The DUF4224 domain-containing protein from Burkholderiaceae poses a problem of mixed chemistry. Its binding site spans loops and a helix, where hydrocarbon side chains lie among hydroxyls, charges and exposed backbone. A binder has to cover this surface while compensating for the water it displaces. All structures and changes in binding described here come from computation, not from measurement.

Target sequence: MTERLLSEADLVRVTGKKRYGKQAEWFKATFGIDVVTAANGAVIMTWSTFESLQAKKAGLAGDAPGTRERPALRSVHRAA

Starting design, a 93-residue minibinder: SPSVEEVIATLQRALQFLIRNPKALKAGRRILRLLEELKKKFPGILKKNIEILMRNMRGIMAANAGKERELSPAEAQEEEEIRAALKELIARA

In silico complex, binder last:
Amino acid sequence: MTERLLSEADLVRVTGKKRYGKQAEWFKATFGIDVVTAANGAVIMTWSTFESLQAKKAGLAGDAPGTRERPALRSVHRAA
Amino acid sequence: SPSVEEVIATLQRALQFLIRNPKALKAGRRILRLLEELKKKFPGILKKNIEILMRNMRGIMAANAGKERELSPAEAQEEEEIRAALKELIARA
């Protein structure tokens, strides 16, 4: 099974940055990790890894969407 | 010898594993030992990316020092598969 990578468009969308170096800085600032890169500096990250980072950060900020149970009636995300 | 894509995929799998299981400190140490060996096999961008992965893993493990959690059977199997893949890369490099 082939892991899907974030595309260039995906990276711009999730980071809000167009430049490879700024995208890398965004991942470090947001998740505390250093990214691996292609020779040209492009970030290499699988969707699985990105989703794992998102889940960990959402859990650190409080209630996370997609916890073991769905909220019963209405879900209210806590502010970060 | 292993392709760049194959090495990178295995690195991403290892990182994802520890992100999902940050308290699996013994597993993290076992994976780190293999990454140190793998790093010696490659120059350039692959060596750099292996070093970056190891730094990330050490950071996660340091943040969870003293908090070891046992892996489920499925998690232990995934670790074994990651280590087997790393050993194969090392042997083929």

The binder meets the site with helices 1 and 3. Each variant is built on the current lead, initially the starting design, and compared with it. Target residues are always labelled as such; all others are the binder's.

## Variant 1

Problem: Arg55, in helix 3, forms a salt bridge with target Asp34. What follows from mutating arginine 55 to glutamate?

Solution: Predicted binding is much weaker, and the starting design stays. No reliable pose emerges, plausibly because an attraction becomes a repulsion between carboxylates.

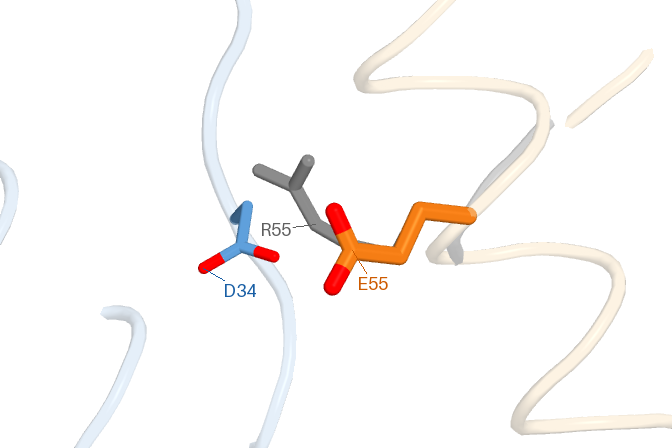
Arginine 55 to glutamate near target Asp34, overlaid on the earlier pose, with the old side chain gray, the new one orange and the target blue. Here and below, any dashes link polar atoms that lie close in one sampled model; the text goes by what most predictions agree on, which may be fewer bonds.

## Variant 2

Problem: Asn49, in helix 3, rests against target Val36 and hydrogen-bonds to the backbone of target Thr37. How does asparagine 49 to tyrosine fare?

Solution: Predicted affinity falls sharply, and the mutation is dropped. The binder cannot be placed with confidence; the ring may be too bulky for this close approach to the backbone.

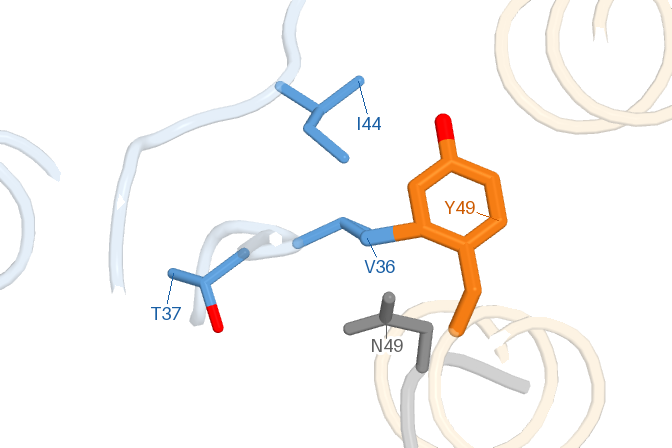
Asparagine 49 to tyrosine, with target Val36, Thr37 and Ile44.

## Variant 3

Problem: Gln12, in helix 1, touches target Thr46 and hydrogen-bonds to target Thr49 and the backbone of target Ile44. What does glutamine 12 to leucine do?

Solution: Predicted affinity rises greatly, making this the current lead. Leu12 trades those hydrogen bonds for packing against target Val36. Burying hydrocarbon here probably pays more than forming bonds that water could also supply.

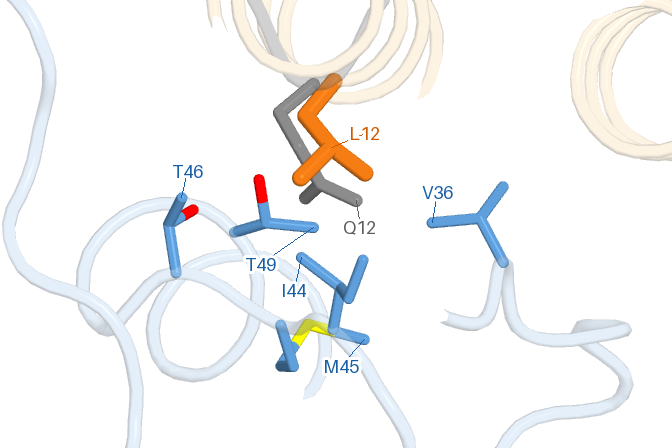
Glutamine 12 to leucine, with target Val36, Ile44, Met45, Thr46 and Thr49.

## Variant 4

Problem: Asn49 meets target Val36 and Thr37, while nearby Ile52 lies against target Asp34. What comes of asparagine 49 to arginine with isoleucine 52 to alanine?

Solution: The pair is predicted to be strongly deleterious and is discarded. No dependable pose shows whether arginine's bulk or alanine's reduced packing matters more.

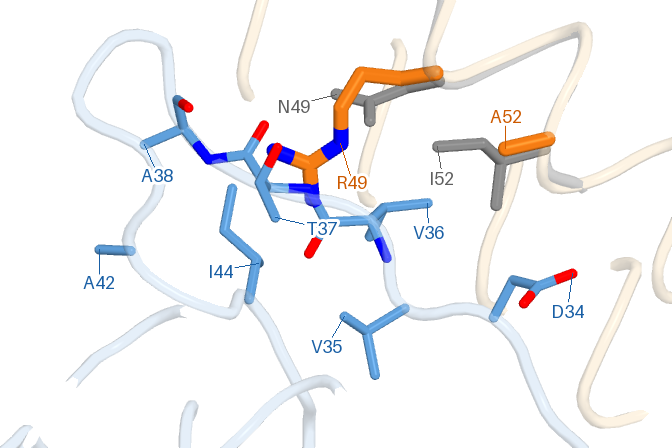
Asparagine 49 to arginine and isoleucine 52 to alanine, overlaid on the earlier pose near target Asp34, Val36 and Thr37.

## Variant 5

Problem: Lys48, in helix 3, only grazes target Thr37. Does lysine 48 to glutamate matter?

Solution: It is expected to hurt badly, so Lys48 stays. The pose becomes uncertain, which so slight a contact does not explain. Added negative charge may be unwelcome near the loop carrying target Asp34.

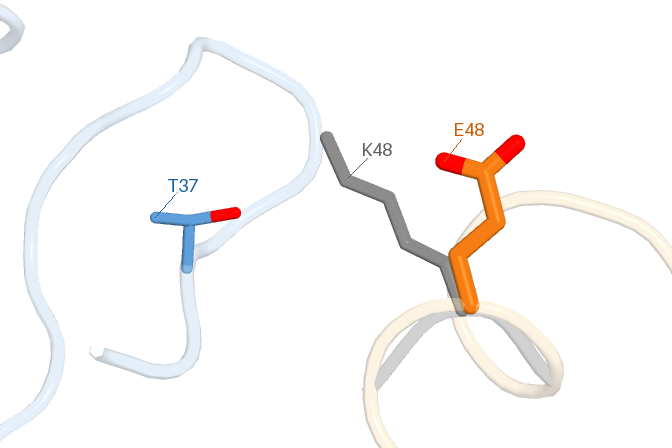
Lysine 48 to glutamate, overlaid on the earlier pose beside target Thr37.

## Variant 6

Problem: Ala9, in helix 1, has no consistent contact with the target. What is the effect of alanine 9 to isoleucine?

Solution: Predicted binding is much stronger, and Ile9 joins Leu12 in the current lead. The larger side chain reaches target Glu3, probably extending the interface over that residue's methylene groups.

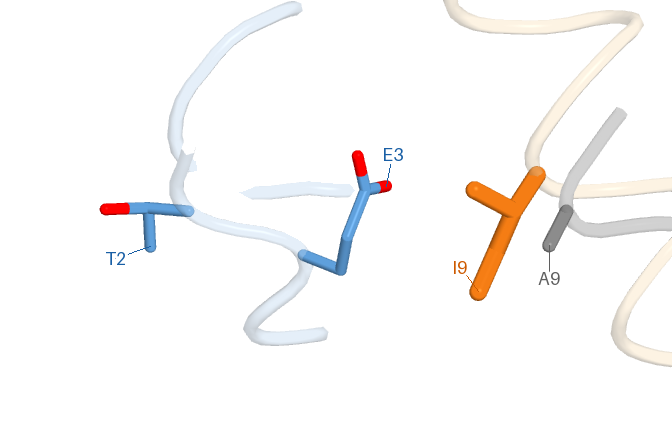
Alanine 9 to isoleucine, with target Thr2 and Glu3.

## Variant 7

Problem: In helix 1, Gln16 hydrogen-bonds to target Ser48 and Ser52, and Ile19 covers target Ser52, Leu53 and Lys56. What if glutamine 16 to histidine accompanies isoleucine 19 to serine?

Solution: Predicted affinity falls steeply, and neither is kept. His16 preserves much of the hydrogen bonding, but Ser19 hardly reaches the target helix and the binder shifts. Lost hydrophobic packing is a plausible cause, though neither mutation is isolated.

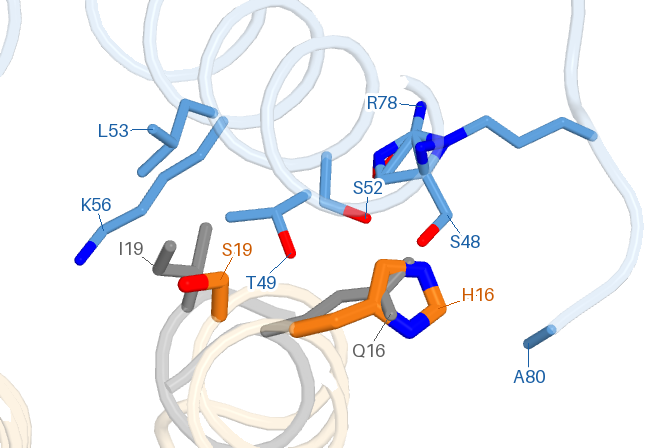
Glutamine 16 to histidine and isoleucine 19 to serine, with target Ser48, Thr49, Ser52, Leu53 and Lys56.

## Variant 8

Problem: Asn49 bonds to the backbone of target Thr37, and Ile60, in helix 3, brushes target Lys56. How does asparagine 49 to valine with isoleucine 60 to alanine compare?

Solution: Predicted binding is far weaker, so the current lead stands. No convincing pose is found. Valine's side chain cannot hydrogen-bond, which may explain the loss, although Ala60 could contribute.

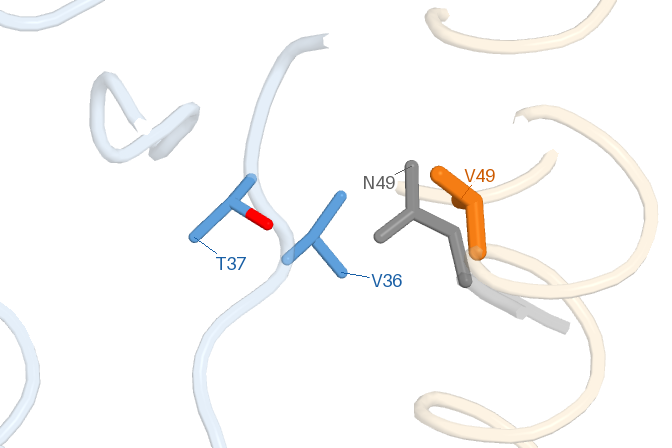
Asparagine 49 to valine, with target Val36 and Thr37.

## Variant 9

Problem: Gln16 engages target Ser48, Thr49 and Ser52. Asn56, in helix 3, contacts target Ile33 and hydrogen-bonds to the backbone of target Asp34. What about glutamine 16 to tyrosine plus asparagine 56 to lysine?

Solution: Together they are expected to hurt severely and are rejected. The binder sits differently, with Tyr16 just skimming target Thr49 and Lys56 skimming target Val36 and Thr37. The larger side chains apparently cannot reproduce the amides' hydrogen bonds.

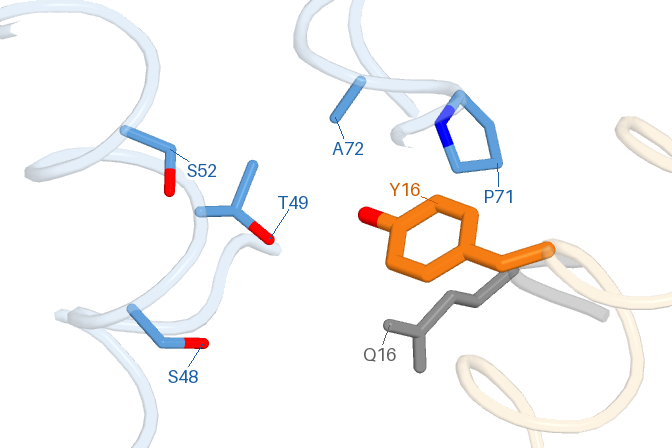
Glutamine 16 to tyrosine, with target Ser48, Thr49 and Ser52.

## Variant 10

Problem: Leu12 now nestles against target Ile44 and Met45, and Ile52 against target Asp34 and Val36. What results from leucine 12 to asparagine with isoleucine 52 to threonine?

Solution: Predicted affinity falls far below that of the current lead, which stays. Thr52 keeps the same partners, while Asn12 hydrogen-bonds to target Thr46 and Thr49 and gives up leucine's packing. That exchange is a likely cause, but the pair cannot establish it.

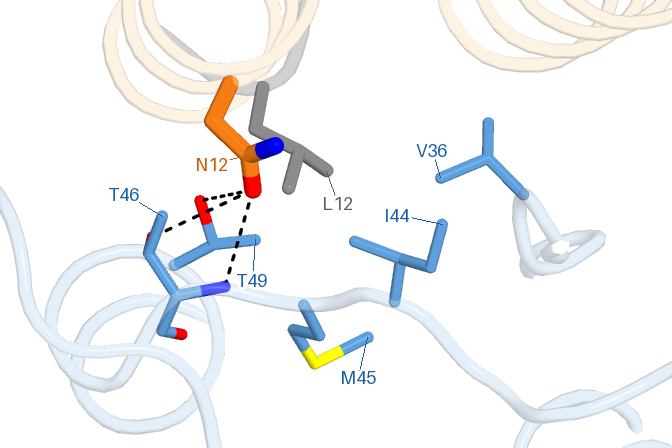
Leucine 12 to asparagine, with target Ile44, Met45, Thr46 and Thr49.

## Variant 11

Problem: Asn56 lies against target Ile33 and Asp34, bonding to the latter's backbone. What does asparagine 56 to glycine change?

Solution: It is predicted to be highly deleterious, and Asn56 remains. Gly56 makes no lasting contact and the pose moves. The amide probably serves as an anchor, and glycine may also loosen the helix.

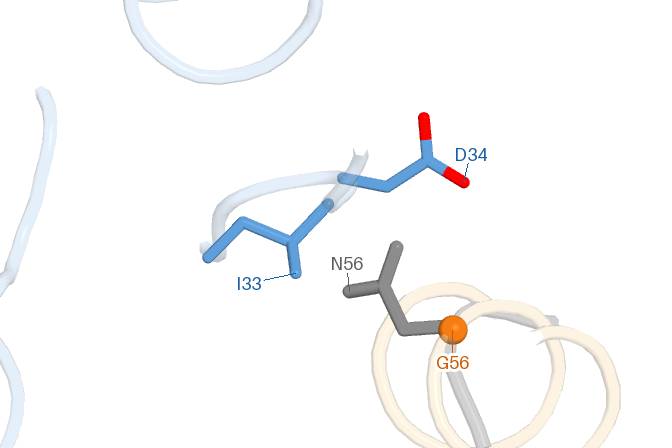
Asparagine 56 to glycine, with target Ile33 and Asp34.

## Variant 12

Problem: Ile45, in helix 3, leans on target Ala38. How does isoleucine 45 to glutamine perform?

Solution: It is predicted to be roughly neutral and is not adopted. Gln45 hydrogen-bonds to target Thr37 and touches target Ala38 and Ala39, while Gln16 rearranges its bonds. The new polar contacts may only repay the cost of shedding water.

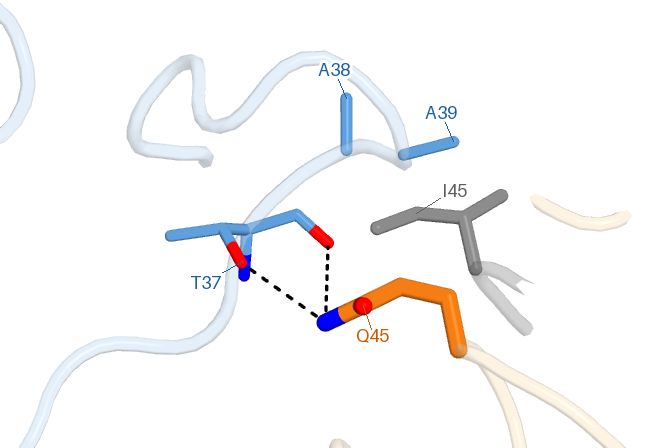
Isoleucine 45 to glutamine, with target Thr37, Ala38 and Ala39.

## Variant 13

Problem: Ile9 contacts target Glu3, and Ile19 contacts target Ser52, Leu53 and Lys56. What happens with isoleucine 9 to proline and isoleucine 19 to tyrosine?

Solution: Predicted binding is weaker, so both isoleucines stay. Pro9 still meets target Glu3, while Tyr19 touches target Ile33, Leu53 and Lys56 and bonds to the backbone of target Phe31. These contacts do not explain the loss; proline may strain helix 1.

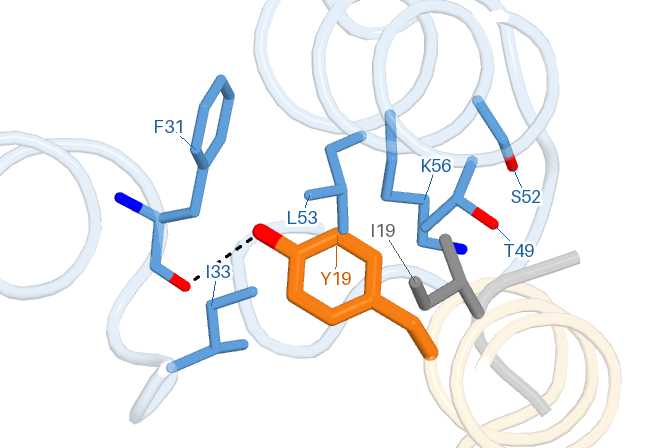
Isoleucine 19 to tyrosine, with target Phe31, Ile33, Leu53 and Lys56.

## Variant 14

Problem: Arg20, in helix 1, rests on target Ser52, and Asn49 on target Val36 and Thr37. What do arginine 20 to threonine and asparagine 49 to phenylalanine do together?

Solution: They are expected to hurt greatly and are set aside. The binder finds no reliable placement, as with Tyr49. This again suggests that a ring fits poorly, though Thr20 may share the blame.

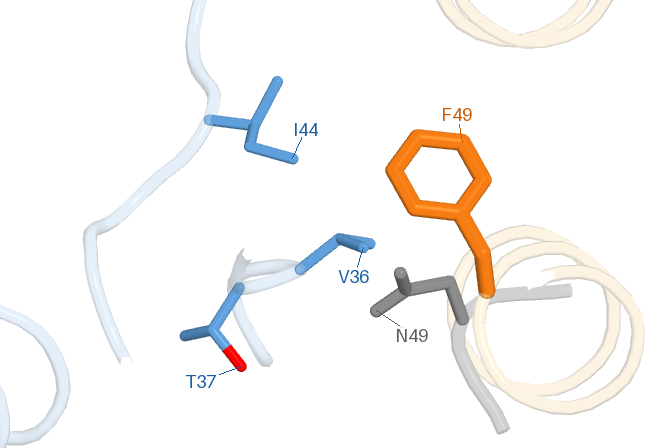
Asparagine 49 to phenylalanine, with target Val36, Thr37 and Ile44.

## Variant 15

Problem: Leu12 packs against target Ile44 and Met45. What does leucine 12 to asparagine do alone?

Solution: Predicted affinity falls sharply, and Leu12 is retained. Asn12 again bonds to target Thr46 and Thr49, while Gln16 loses bonds to target Ser52 and the backbone of target Ser48. The large loss needs no help from Thr52, and with variant 3 it suggests that position 12 favors hydrocarbon over amide.

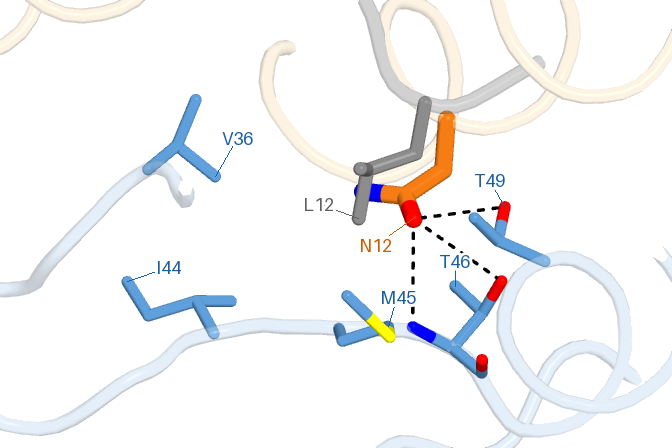
Leucine 12 to asparagine, with target Val36, Ile44, Met45, Thr46 and Thr49.

## Variant 16

Problem: Ile52 covers target Asp34 and Val36, and Arg55 pairs with that same aspartate. What follows from isoleucine 52 to asparagine with arginine 55 to tyrosine?

Solution: Predicted binding is much weaker, leaving the current lead in place. There is no trustworthy pose, perhaps because hydrophobic packing and a salt bridge are removed together.

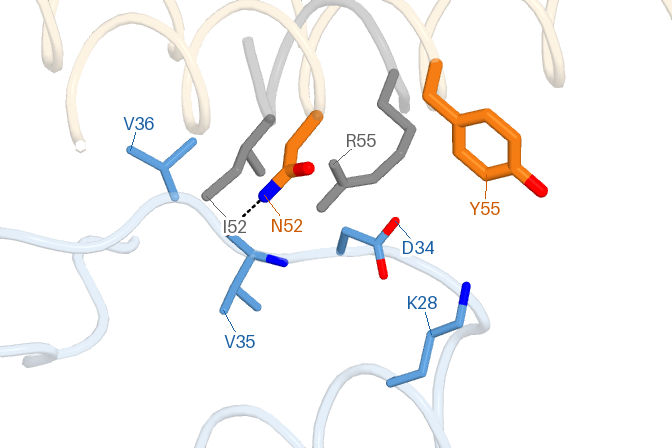
Isoleucine 52 to asparagine and arginine 55 to tyrosine, with target Lys28, Asp34, Val35 and Val36.

## Variant 17

Problem: Asn49 touches target Val36 and bonds to the backbone of target Thr37. How does asparagine 49 to arginine fare by itself?

Solution: It is predicted to be strongly deleterious, so Asn49 stays. Arg49 keeps those contacts, but the binder shifts and Gln16 loses bonds to target Ser52 and the backbone of target Ser48. Accommodating the longer side chain seems to disturb the fit elsewhere.

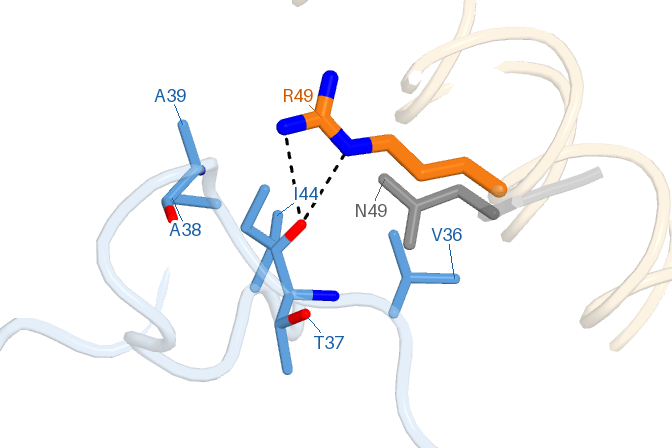
Asparagine 49 to arginine, with target Val36, Thr37, Ala38 and Ile44.

## Variant 18

Problem: Gln16 hydrogen-bonds to target Ser48 and Ser52, while Leu53, in helix 3, makes no persistent target contact. What comes of glutamine 16 to asparagine with leucine 53 to valine?

Solution: The pair is predicted to be beneficial and enters the current lead. Asn16 still bonds to those serines and touches target Thr49, while Val53 lightly meets target Val36. The shorter amide may lose less flexibility on binding, but neither mutation can be credited alone.

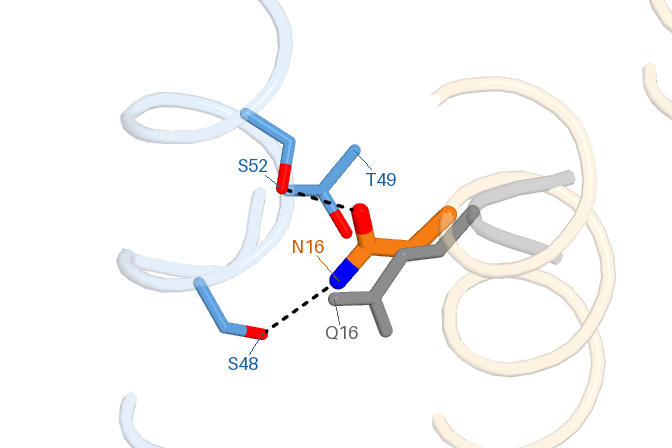
Glutamine 16 to asparagine, with target Ser48, Thr49 and Ser52.

## What the target wants

Variant 18 is the best design overall, with far stronger predicted binding than the start. It carries alanine 9 to isoleucine, glutamine 12 to leucine, glutamine 16 to asparagine and leucine 53 to valine.

Final sequence: SPSVEEVIITLLRALNFLIRNPKALKAGRRILRLLEELKKKFPGILKKNIEIVMRNMRGIMAANAGKERELSPAEAQEEEEIRAALKELIARA

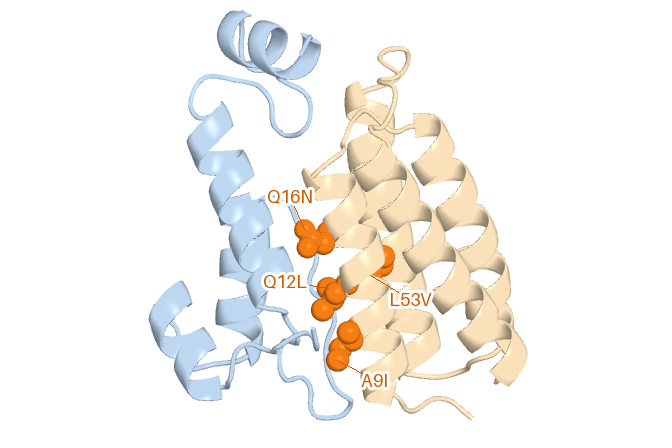
The final complex, with the target pale blue, the binder pale orange and side chains that differ from the start as orange spheres.

On helix 1, the predictions favor aliphatic side chains, above all Leu12 against target Val36, Ile44, Met45 and Thr46, and Ile9 against target Glu3. The best design also places Ile8 on target Ile44, Ile19 on target Leu53, and a short amide, Asn16, beside target Ser48 and Ser52. Position 8 is untested, and the evidence for 16 and 19 comes only from paired mutations.

On helix 3, they favor the compact amides Asn49 and Asn56 for bonding to the target's loop backbone, with Ile52 packed between them and Arg55 available to target Asp34. Position 45 accepts isoleucine or glutamine. The predictions argue against amides at 12, glutamate at 48 or 55, bulky residues at 49 and glycine at 56.